Mutating a helical minibinder against a thioredoxin domain-containing protein

The binder covers a surface of loops and neighbouring helices on a thioredoxin domain-containing protein from Pseudomonadota. Aromatic and aliphatic side chains lie there beside exposed backbone and an acidic edge. The structures and effects on binding described here all come from computer prediction, not from laboratory measurement.

Target sequence: MKTVNDASFQSDVIDASQRNPVVVCFAAEWSHPSQSAVASLEQMESSYAGRATFVTMDFDENQHTADRYGVSVMPGFVVFANSQPRDGWSGVYADTIREKLDQVIPRSSNTPSDAGDRPQRR

Starting binder, 92 residues: QERVMEKIIELELEYQKKLVEKIKKEGKENPIEVVIKLLKDYDKNYLKKSDKYIKDFSEEEKKEIKKELTKAIKKMIKSLIKRLIRKKKENQ

Folding the sequences together gives this model.
Amino acid sequence: MKTVNDASFQSDVIDASQRNPVVVCFAAEWSHPSQSAVASLEQMESSYAGRATFVTMDFDENQHTADRYGVSVMPGFVVFANSQPRDGWSGVYADTIREKLDQVIPRSSNTPSDAGDRPQRR
Amino acid sequence: QERVMEKIIELELEYQKKLVEKIKKEGKENPIEVVIKLLKDYDKNYLKKSDKYIKDFSEEEKKEIKKELTKAIKKMIKSLIKRLIRKKKENQ
Repeated sequence: MKTVNDASFQSDVIDASQRNPVVVCFAAEWSHPSQSAVASLEQMESSYAGRATFVTMDFDENQHTADRYGVSVMPGFVVFANSQPRDGWSGVYADTIREKLDQVIPRSSNTPSDAGDRPQRR
Repeated sequence: QERVMEKIIELELEYQKKLVEKIKKEGKENPIEVVIKLLKDYDKNYLKKSDKYIKDFSEEEKKEIKKELTKAIKKMIKSLIKRLIRKKKENQ
């Protein structure tokens, strides 16, 4: 899972979100909920390979970006798609993260072979 | 042990949300006064009242929960005050 900072935010989050949604997790070393949330993201990252990108930003080192998107509780999440923030929340539960992602990403857990049986796509 | 960490996470997240709300309500521009008020509020309203949220834990577990929670919340307050000081310098 990639670490992003204020300087790389445009390329690694905003621009990258034009290809796939980017989930930004703001975390802090002092925050036990942040550590739990990062562990949850690492566990679910492979389920979203090719459909979403997960990144972390340290809150204390990247306060300009945290301020811009209204993040003050750790962990804080912001989802970007098509270069725009689409949602934001705080919390530690993997089910909430999945629910939020499913609102912006079609089909979260399909076998590619089933999708490949259709010769035409609308 | 796992139950202890889950309680720390739960209480820490709840206290963070309340502290952020209090910072939004404070109209003071003096960072030192904000720190003093937040630390007093944490001690009076969250730490001393935390026993009702952890009554089912052993005394050793209660001590650990309060220790870890206090450490995290004090660091959070320090980080947020540092942000306030920086923002005031930038907005001169």

The binder starts out using its first and third helices. On the first, M5, I8, I9 and E12 gather around the target's H32 and P33, while Q16, K17 and V20 meet the target loop that holds S72, V73 and M74. On the third, K75 and M76 rest against the target's W30, S79 hydrogen-bonds to its D60, and R83 and K87 form salt bridges with its D67. Each new design is made from the best design so far and compared with it.

1. Q16N against the starting design: the predicted advantage in binding goes to the variant. The glutamine, on the binder's first helix, touches the target's W30, V73 and M74 and hydrogen-bonds to the backbone of M74. Asparagine, one methylene shorter, keeps that bond and the contact with V73, and binder R83 gains a hydrogen bond to target Q63. The shorter amide may make the same backbone bond with less flexibility to give up. Q16N is carried forward.

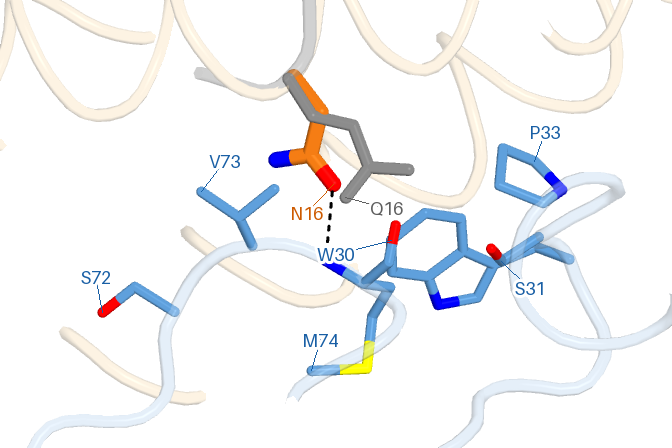
Q16N beside the target's W30, V73 and M74, with the old side chain in gray, the new one in orange and target residues in blue. Throughout, dashed lines are the polar contacts of just the one model drawn; the text counts only contacts that most of the models share.

2. Introduced together, I8Q, E12M, K75V and E90Q severely compromise the predicted affinity. Before mutation, binder I8 rests on the target's H32, and E12 lies against S31, H32 and P33, hydrogen-bonding to both the ring and the backbone of H32. On the third helix, K75 touches target W30 and E90 grazes target H64. The variant cannot be placed reliably, so its contacts are unknown. Methionine cannot reproduce the carboxylate's hydrogen bonds, which makes E12M a plausible cause, though it is not isolated. The mutations are dropped.

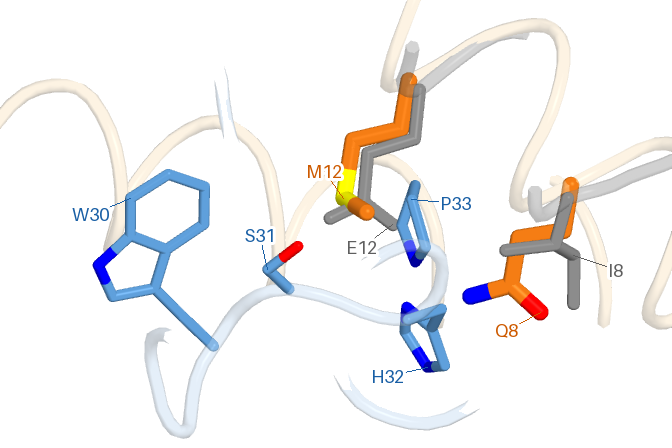
E12M and I8Q near the target's S31, H32 and P33, with the variant laid onto the earlier design's pose.

3. For K87L, the predicted binding outlook is neutral. Lysine at this position, late in the binder's third helix, lies against the target's D67, and leucine does the same. Binder R83 loses its hydrogen bond to target Q63. The positive charge at 87 appears dispensable, perhaps because R83 already pairs with D67. The lysine stays.

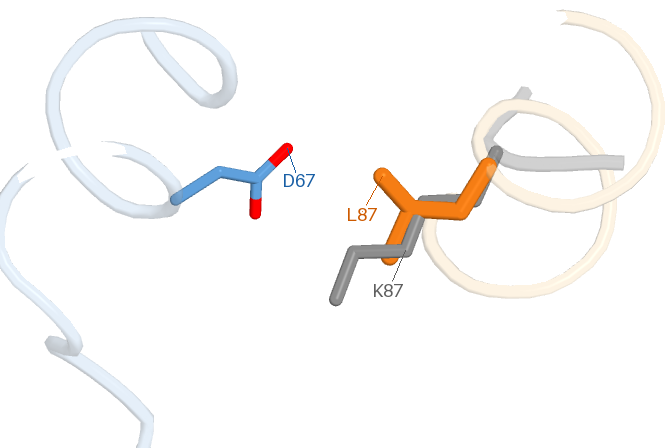
K87L next to the target's D67.

4. With E68R in place, the binder is predicted to match the best design so far. The glutamate, on the third helix, only brushes the target's H32, whereas arginine lies against it. Reversing the charge and adding contact bring no evident benefit, and E68 is retained.

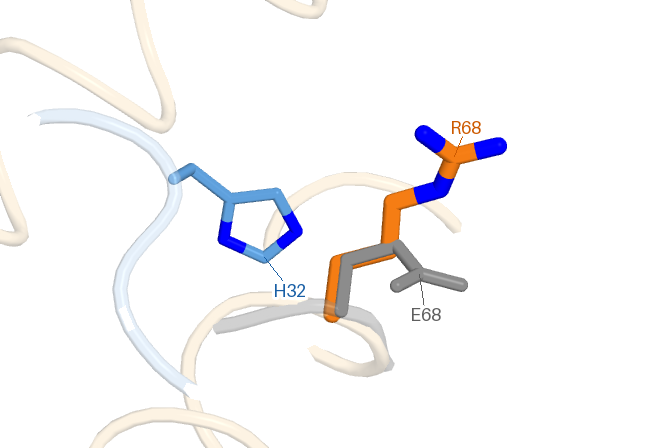
E68R next to the target's H32.

5. E12H and M76Y against the best design so far: the predicted advantage lies with the existing design, by a wide margin. Histidine at binder position 12 still touches the target's S31 and P33 but loses the contact and hydrogen bonds with H32. Tyrosine at 76 keeps the methionine's contact with target W30 and adds a hydrogen bond to the backbone of target S72. Meanwhile binder N16, S79 and R83 lose their contacts with target V73, W30 and F59, respectively. Both designs that replace E12 fare badly, suggesting that its carboxylate anchors H32, although the bulky tyrosine could also be unsettling the fit. Neither mutation is kept.

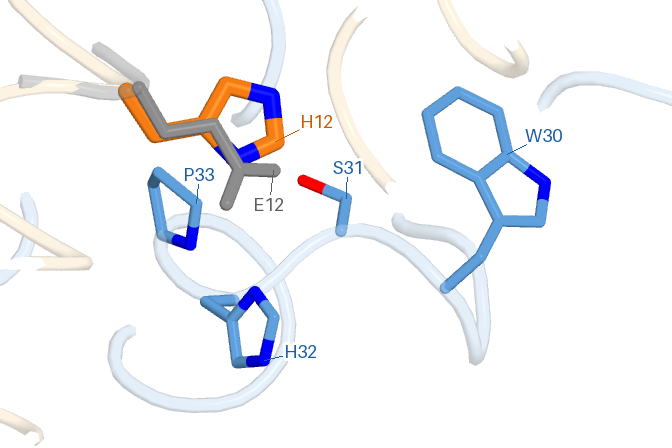
E12H beside the target's W30, S31, H32 and P33.

6. Introduced into the binder's third helix, R83E and E90R conserve the predicted affinity. R83 touches the target's F59 and Q63, hydrogen-bonds to Q63, S72 and the backbone of V71, and forms a salt bridge with D67. Glutamate retains only contact and a backbone-mediated hydrogen bond with Q63, and puts a like charge near D67. However, the new arginine at binder position 90, where glutamate only grazed target H64, takes over the salt bridge. Binder N16 also gains a bond to the backbone of target S72. The relocated positive charge may offset the loss, but the pair is not adopted.

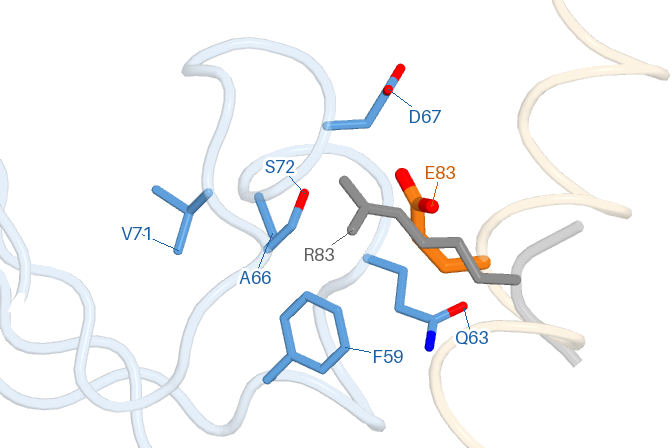
R83E among the target's F59, Q63, D67, V71 and S72.

7. For E90Q alone, the binding outlook is computed to be neutral. The binder's glutamate has only marginal contact with the target's H64, and glutamine makes no lasting contact at all. This makes E90Q an unlikely cause of the large decline in design 2. E90 stays.

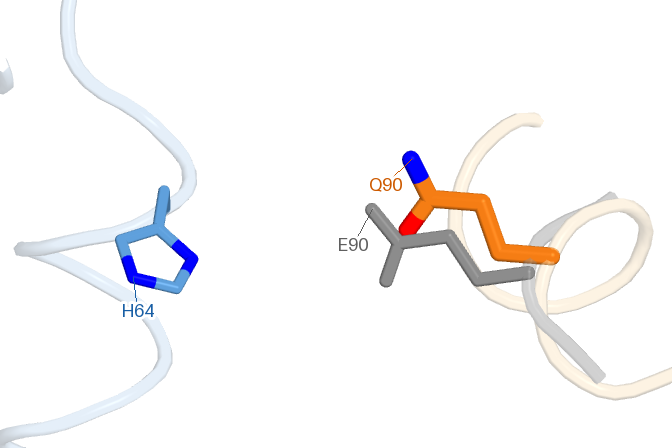
E90Q near the target's H64.

8. With I8V in place, the binder equals the best design so far in predicted binding. Valine is a methylene smaller than isoleucine yet still rests on the target's H32, while binder R83 loses its hydrogen bond to target Q63. Either branched hydrophobic residue seems adequate at this spot on the first helix, and I8 is retained.

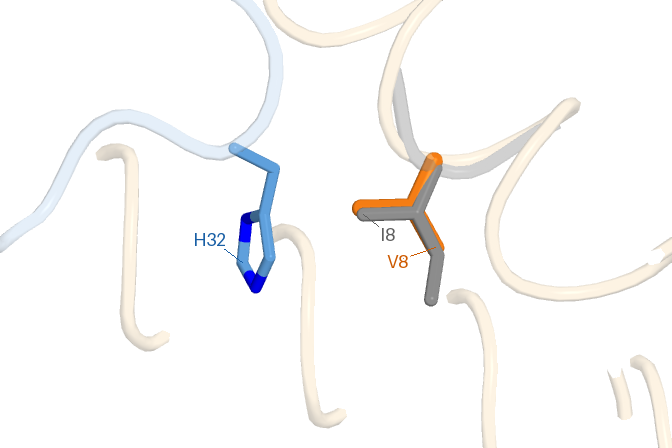
I8V against the target's H32.

9. L13Y and L80Y against the best design so far: the variant has the predicted advantage. On the binder's first helix, L13 only skims the target's P33, V73, M74 and V92. Tyrosine settles against these and against P75 and S90, hydrogen-bonding to the S90 side chain and the backbones of S90 and G91. On the third helix, L80 has no persistent contact, whereas Y80 meets the target's W30, F59 and S72 and bonds to the S72 backbone. Binder I9 loses target V92, and R83 loses its bonds to target Q63 and S72. Tyrosine plausibly suits both sites because its ring covers nonpolar surface while its hydroxyl can reach exposed loop backbone. The gain belongs to the pair, and both are carried forward.

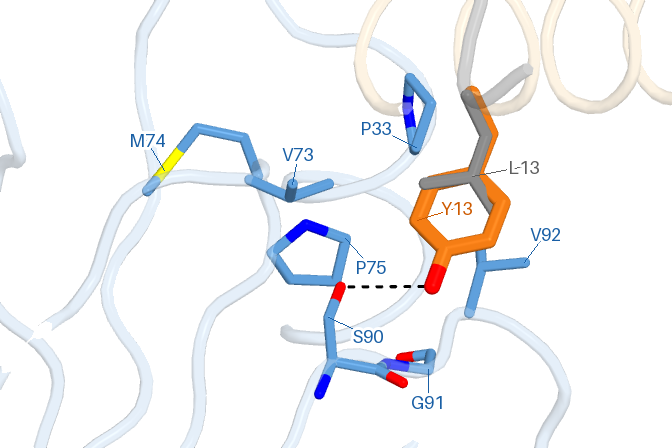
L13Y among the target's P33, V73, M74, P75, S90, G91 and V92.

10. Introduced into the binder's second helix, D51E leaves the predicted affinity essentially unchanged. Neither acid makes a lasting contact with the target, and the charge is the same, so the interface has little reason to respond. D51 stays.

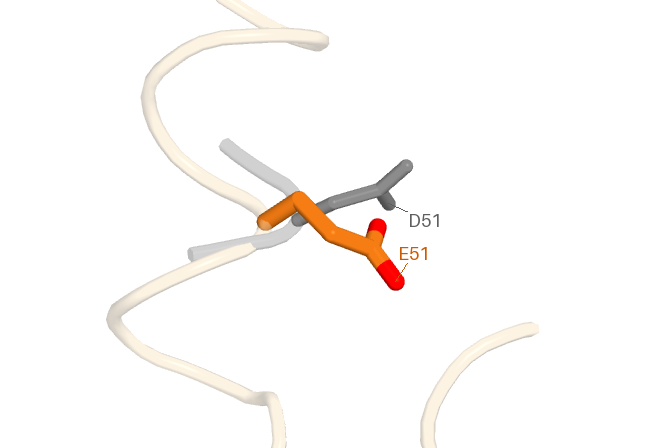
D51E, with no target residue close enough to be drawn.

11. For E10L, N16I, K17E and Y80K together, the predicted binding outlook is strongly negative. Leucine at binder position 10 makes fuller contact with the target's Y93 than glutamate does, and E17 touches target V73 as the lysine did. Isoleucine at 16, lacking an amide side chain, loses the bond to the target's M74 backbone and the contact with V73, and merely brushes W30. K80 keeps none of the tyrosine's contacts. Binder I9 regains target V92, but E12, Y13 and S79 each give up an interaction. Losing the backbone bonds from positions 16 and 80 together is a reasonable explanation, although no single mutation can be blamed. All are discarded.

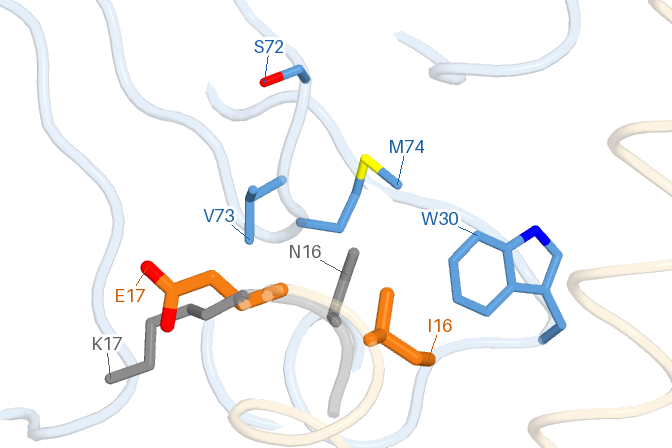
N16I and K17E near the target's W30, S72, V73 and M74.

12. With E10M, A72Y, M76I and Y80Q in place, the binder is expected to match the best design so far. M10 grazes the target's Y93 much as the glutamate does, and I76 preserves the methionine's contact with target W30. Glutamine at 80 only skims target F59 and S72, giving up the tyrosine's backbone bond and its contact with W30. At binder position 72, where alanine hardly reaches the target, tyrosine lies against W30 and S31, while binder E12 loses S31. One ring beside W30 may be compensating for another; in any case, Y80 is replaceable in this combination. The set is not adopted.

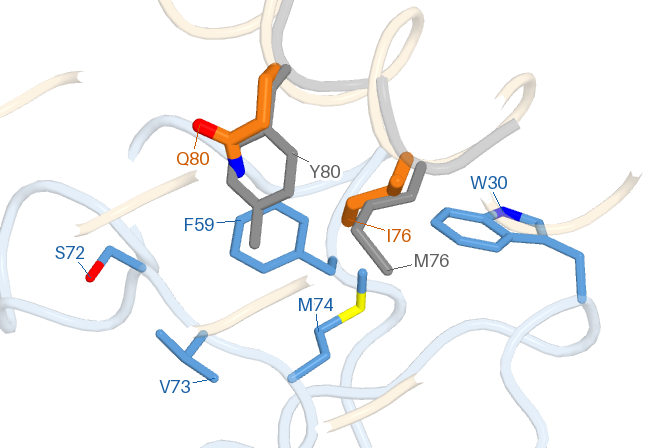
Y80Q and M76I near the target's W30, F59 and S72.

13. K17I and K87L against the best design so far: predicted binding is a tie. Binder I17 touches the target's V73 and binder L87 touches its D67, just as the lysines do. The lysines may contribute mainly through their hydrocarbon stems, which aliphatic residues can imitate. Both lysines are retained.

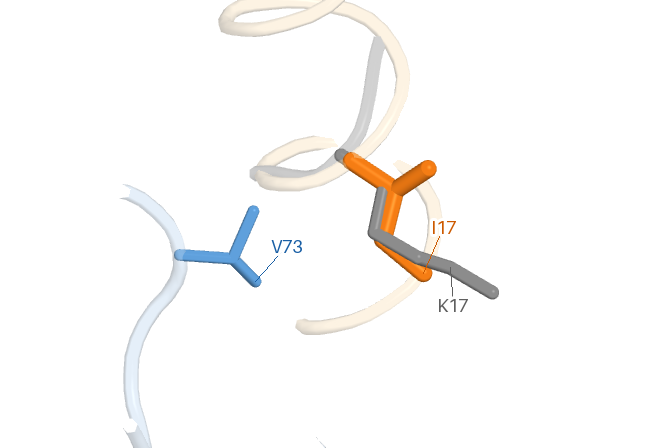
K17I against the target's V73.

14. Introduced into the binder, I85E preserves the computed affinity. Although it belongs to the third helix, position 85 has no lasting contact with the target as either isoleucine or glutamate, which probably explains why so sharp a chemical change is tolerated. I85 stays.

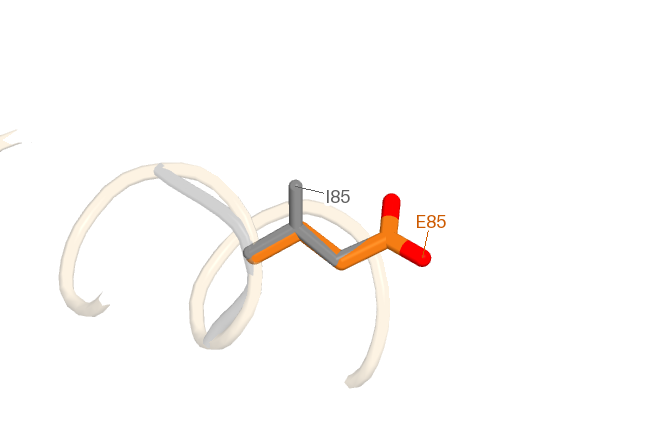
I85E, with no target residue near enough to appear.

15. For Y13N with K82N, the predicted outlook for binding is neutral. Asparagine at binder position 13 touches only the target's V92, surrendering the tyrosine's other contacts and its hydrogen bonds to S90 and G91. N82 loses the lysine's slight contact with target Q63, and binder K17 parts from target V73. The contacts do not explain why these losses cost so little. Neither mutation is kept.

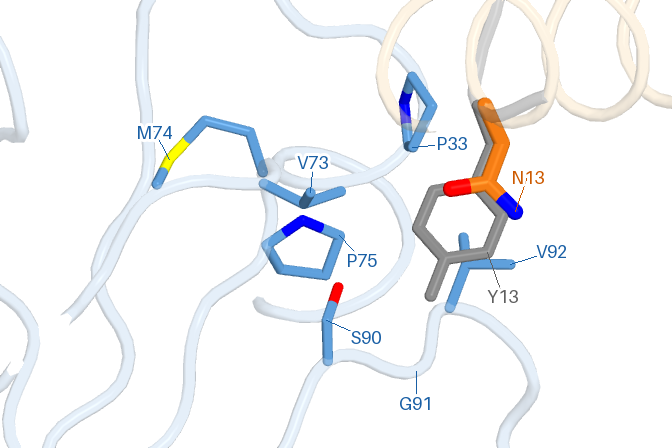
Y13N among the target's P33, V73, M74, S90, G91 and V92.

16. With Y13L and D41N in place, the binder is again predicted to perform like the best design so far. Leucine at 13 touches only the target's P33, and binder I9 recovers its contact with target V92. Position 41, on the second helix, stays clear of the target with either residue. Y13 thus looks dispensable here, with Y80 present, just as Y80 could be replaced in design 12, with Y13 present. The tyrosines may partly cover for each other. Y13 and D41 remain.

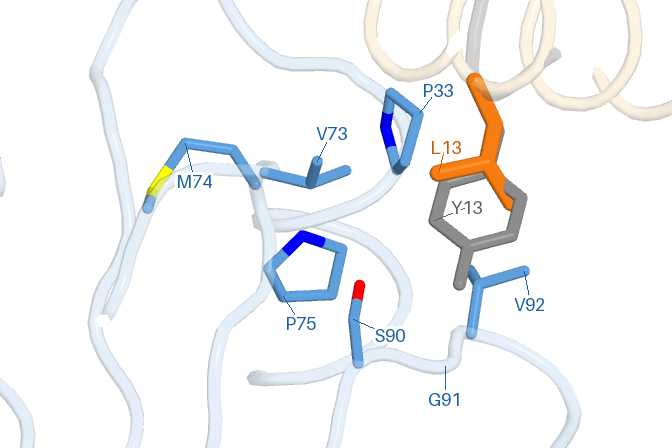
Y13L among the target's P33, V73, M74, S90, G91 and V92.

17. K17I, Y42H, D43V and K75G against the best design so far: the predicted advantage goes to the variant. Binder I17 keeps the lysine's contact with the target's V73, and positions 42 and 43 on the second helix engage the target neither before nor after. Glycine at 75 removes the side chain that rested on target W30, leaving only a slight touch. Elsewhere, binder E68 gains a hydrogen bond to target H32, R83 regains one to Q63, and K87 no longer lies against D67. A small adjustment of the third helix may be responsible, but the contacts single out no mutation, and K17I was part of a tie in design 13. All four are carried forward.

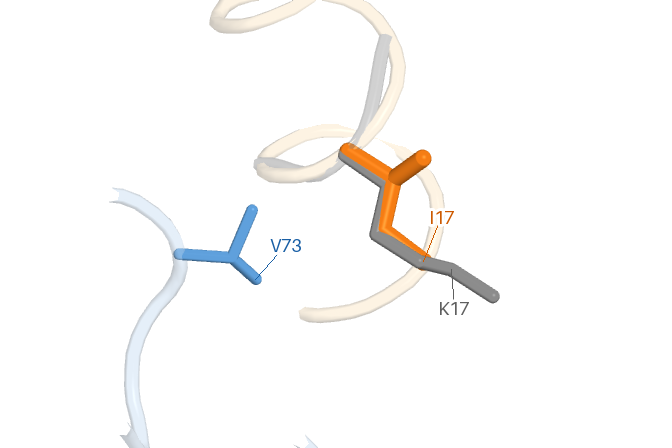
K17I beside the target's V73.

18. Introduced into the binder, Y13L, N16Q, L38M and F57L compromise the predicted affinity. Leucine at 13 retains only the target's P33 and forfeits the hydrogen bonds to S90 and G91. Q16 keeps the asparagine's bond to the target's M74 backbone and adds contact with M74, yet binder I17 loses target V73, and V20 loses both S72 and V73. Binder S79 gains a backbone-mediated bond to target Q63. Position 38, in the second helix, and position 57, in a loop, have no lasting contact with the target. The longer glutamine may hold the first helix away from the target loop, which would agree with design 1, but the other mutations could contribute. The set is dropped.

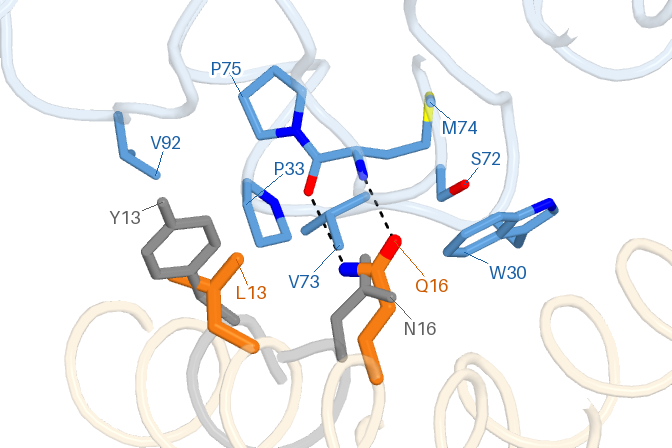
Y13L and N16Q near the target's W30, P33, S72, V73 and M74.

The best design overall is design 17, which carries L13Y, Q16N, K17I, Y42H, D43V, K75G and L80Y. It is predicted to bind far better than the starting design, and its interface is modelled with confidence.

Final binder: QERVMEKIIELEYEYNIKLVEKIKKEGKENPIEVVIKLLKDHVKNYLKKSDKYIKDFSEEEKKEIKKELTKAIKGMIKSYIKRLIRKKKENQ

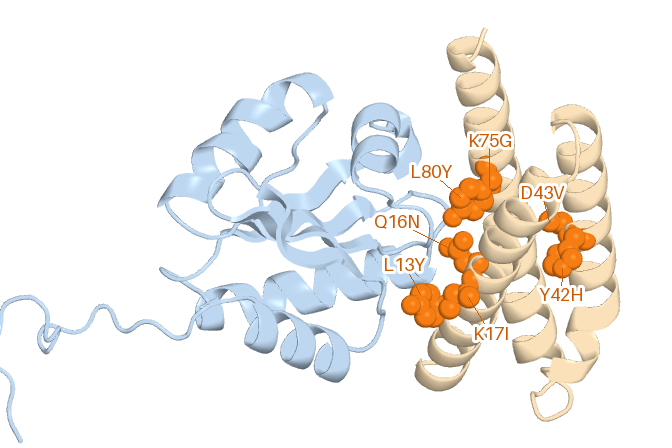
The whole final complex, with the target in pale blue, the binder in pale orange and the side chains that differ from the start as orange spheres.

On this target, the predictions favor a binder that combines nonpolar contact with hydrogen bonds to exposed backbone. Around the target's H32 and P33, they favor glutamate at binder position 12, flanked by hydrophobic residues at 5, 8 and 9. Along the target's S72 to M74 loop, they favor the short amide of asparagine at binder position 16, with hydrocarbon contact from 17 and 20. Tyrosines at binder positions 13 and 80 are favored as a pair, one reaching the target's S90 and G91 and the other its W30, F59 and S72, although each can be replaced in some combinations. Methionine or isoleucine at binder position 76 covers target W30. Target D67 appears to suit a nearby positive charge, supplied in the final binder by R83, R86 and K87, though its exact position seems flexible.

The predictions argue against lengthening binder N16 to glutamine. They also caution against replacing E12 or removing the hydrogen-bonding side chains at 16 and 80 together, although these warnings rest on designs with several mutations. Extra contact alone is no assurance of better predicted binding, and single substitutions at the fringe of the interface or away from it make little difference.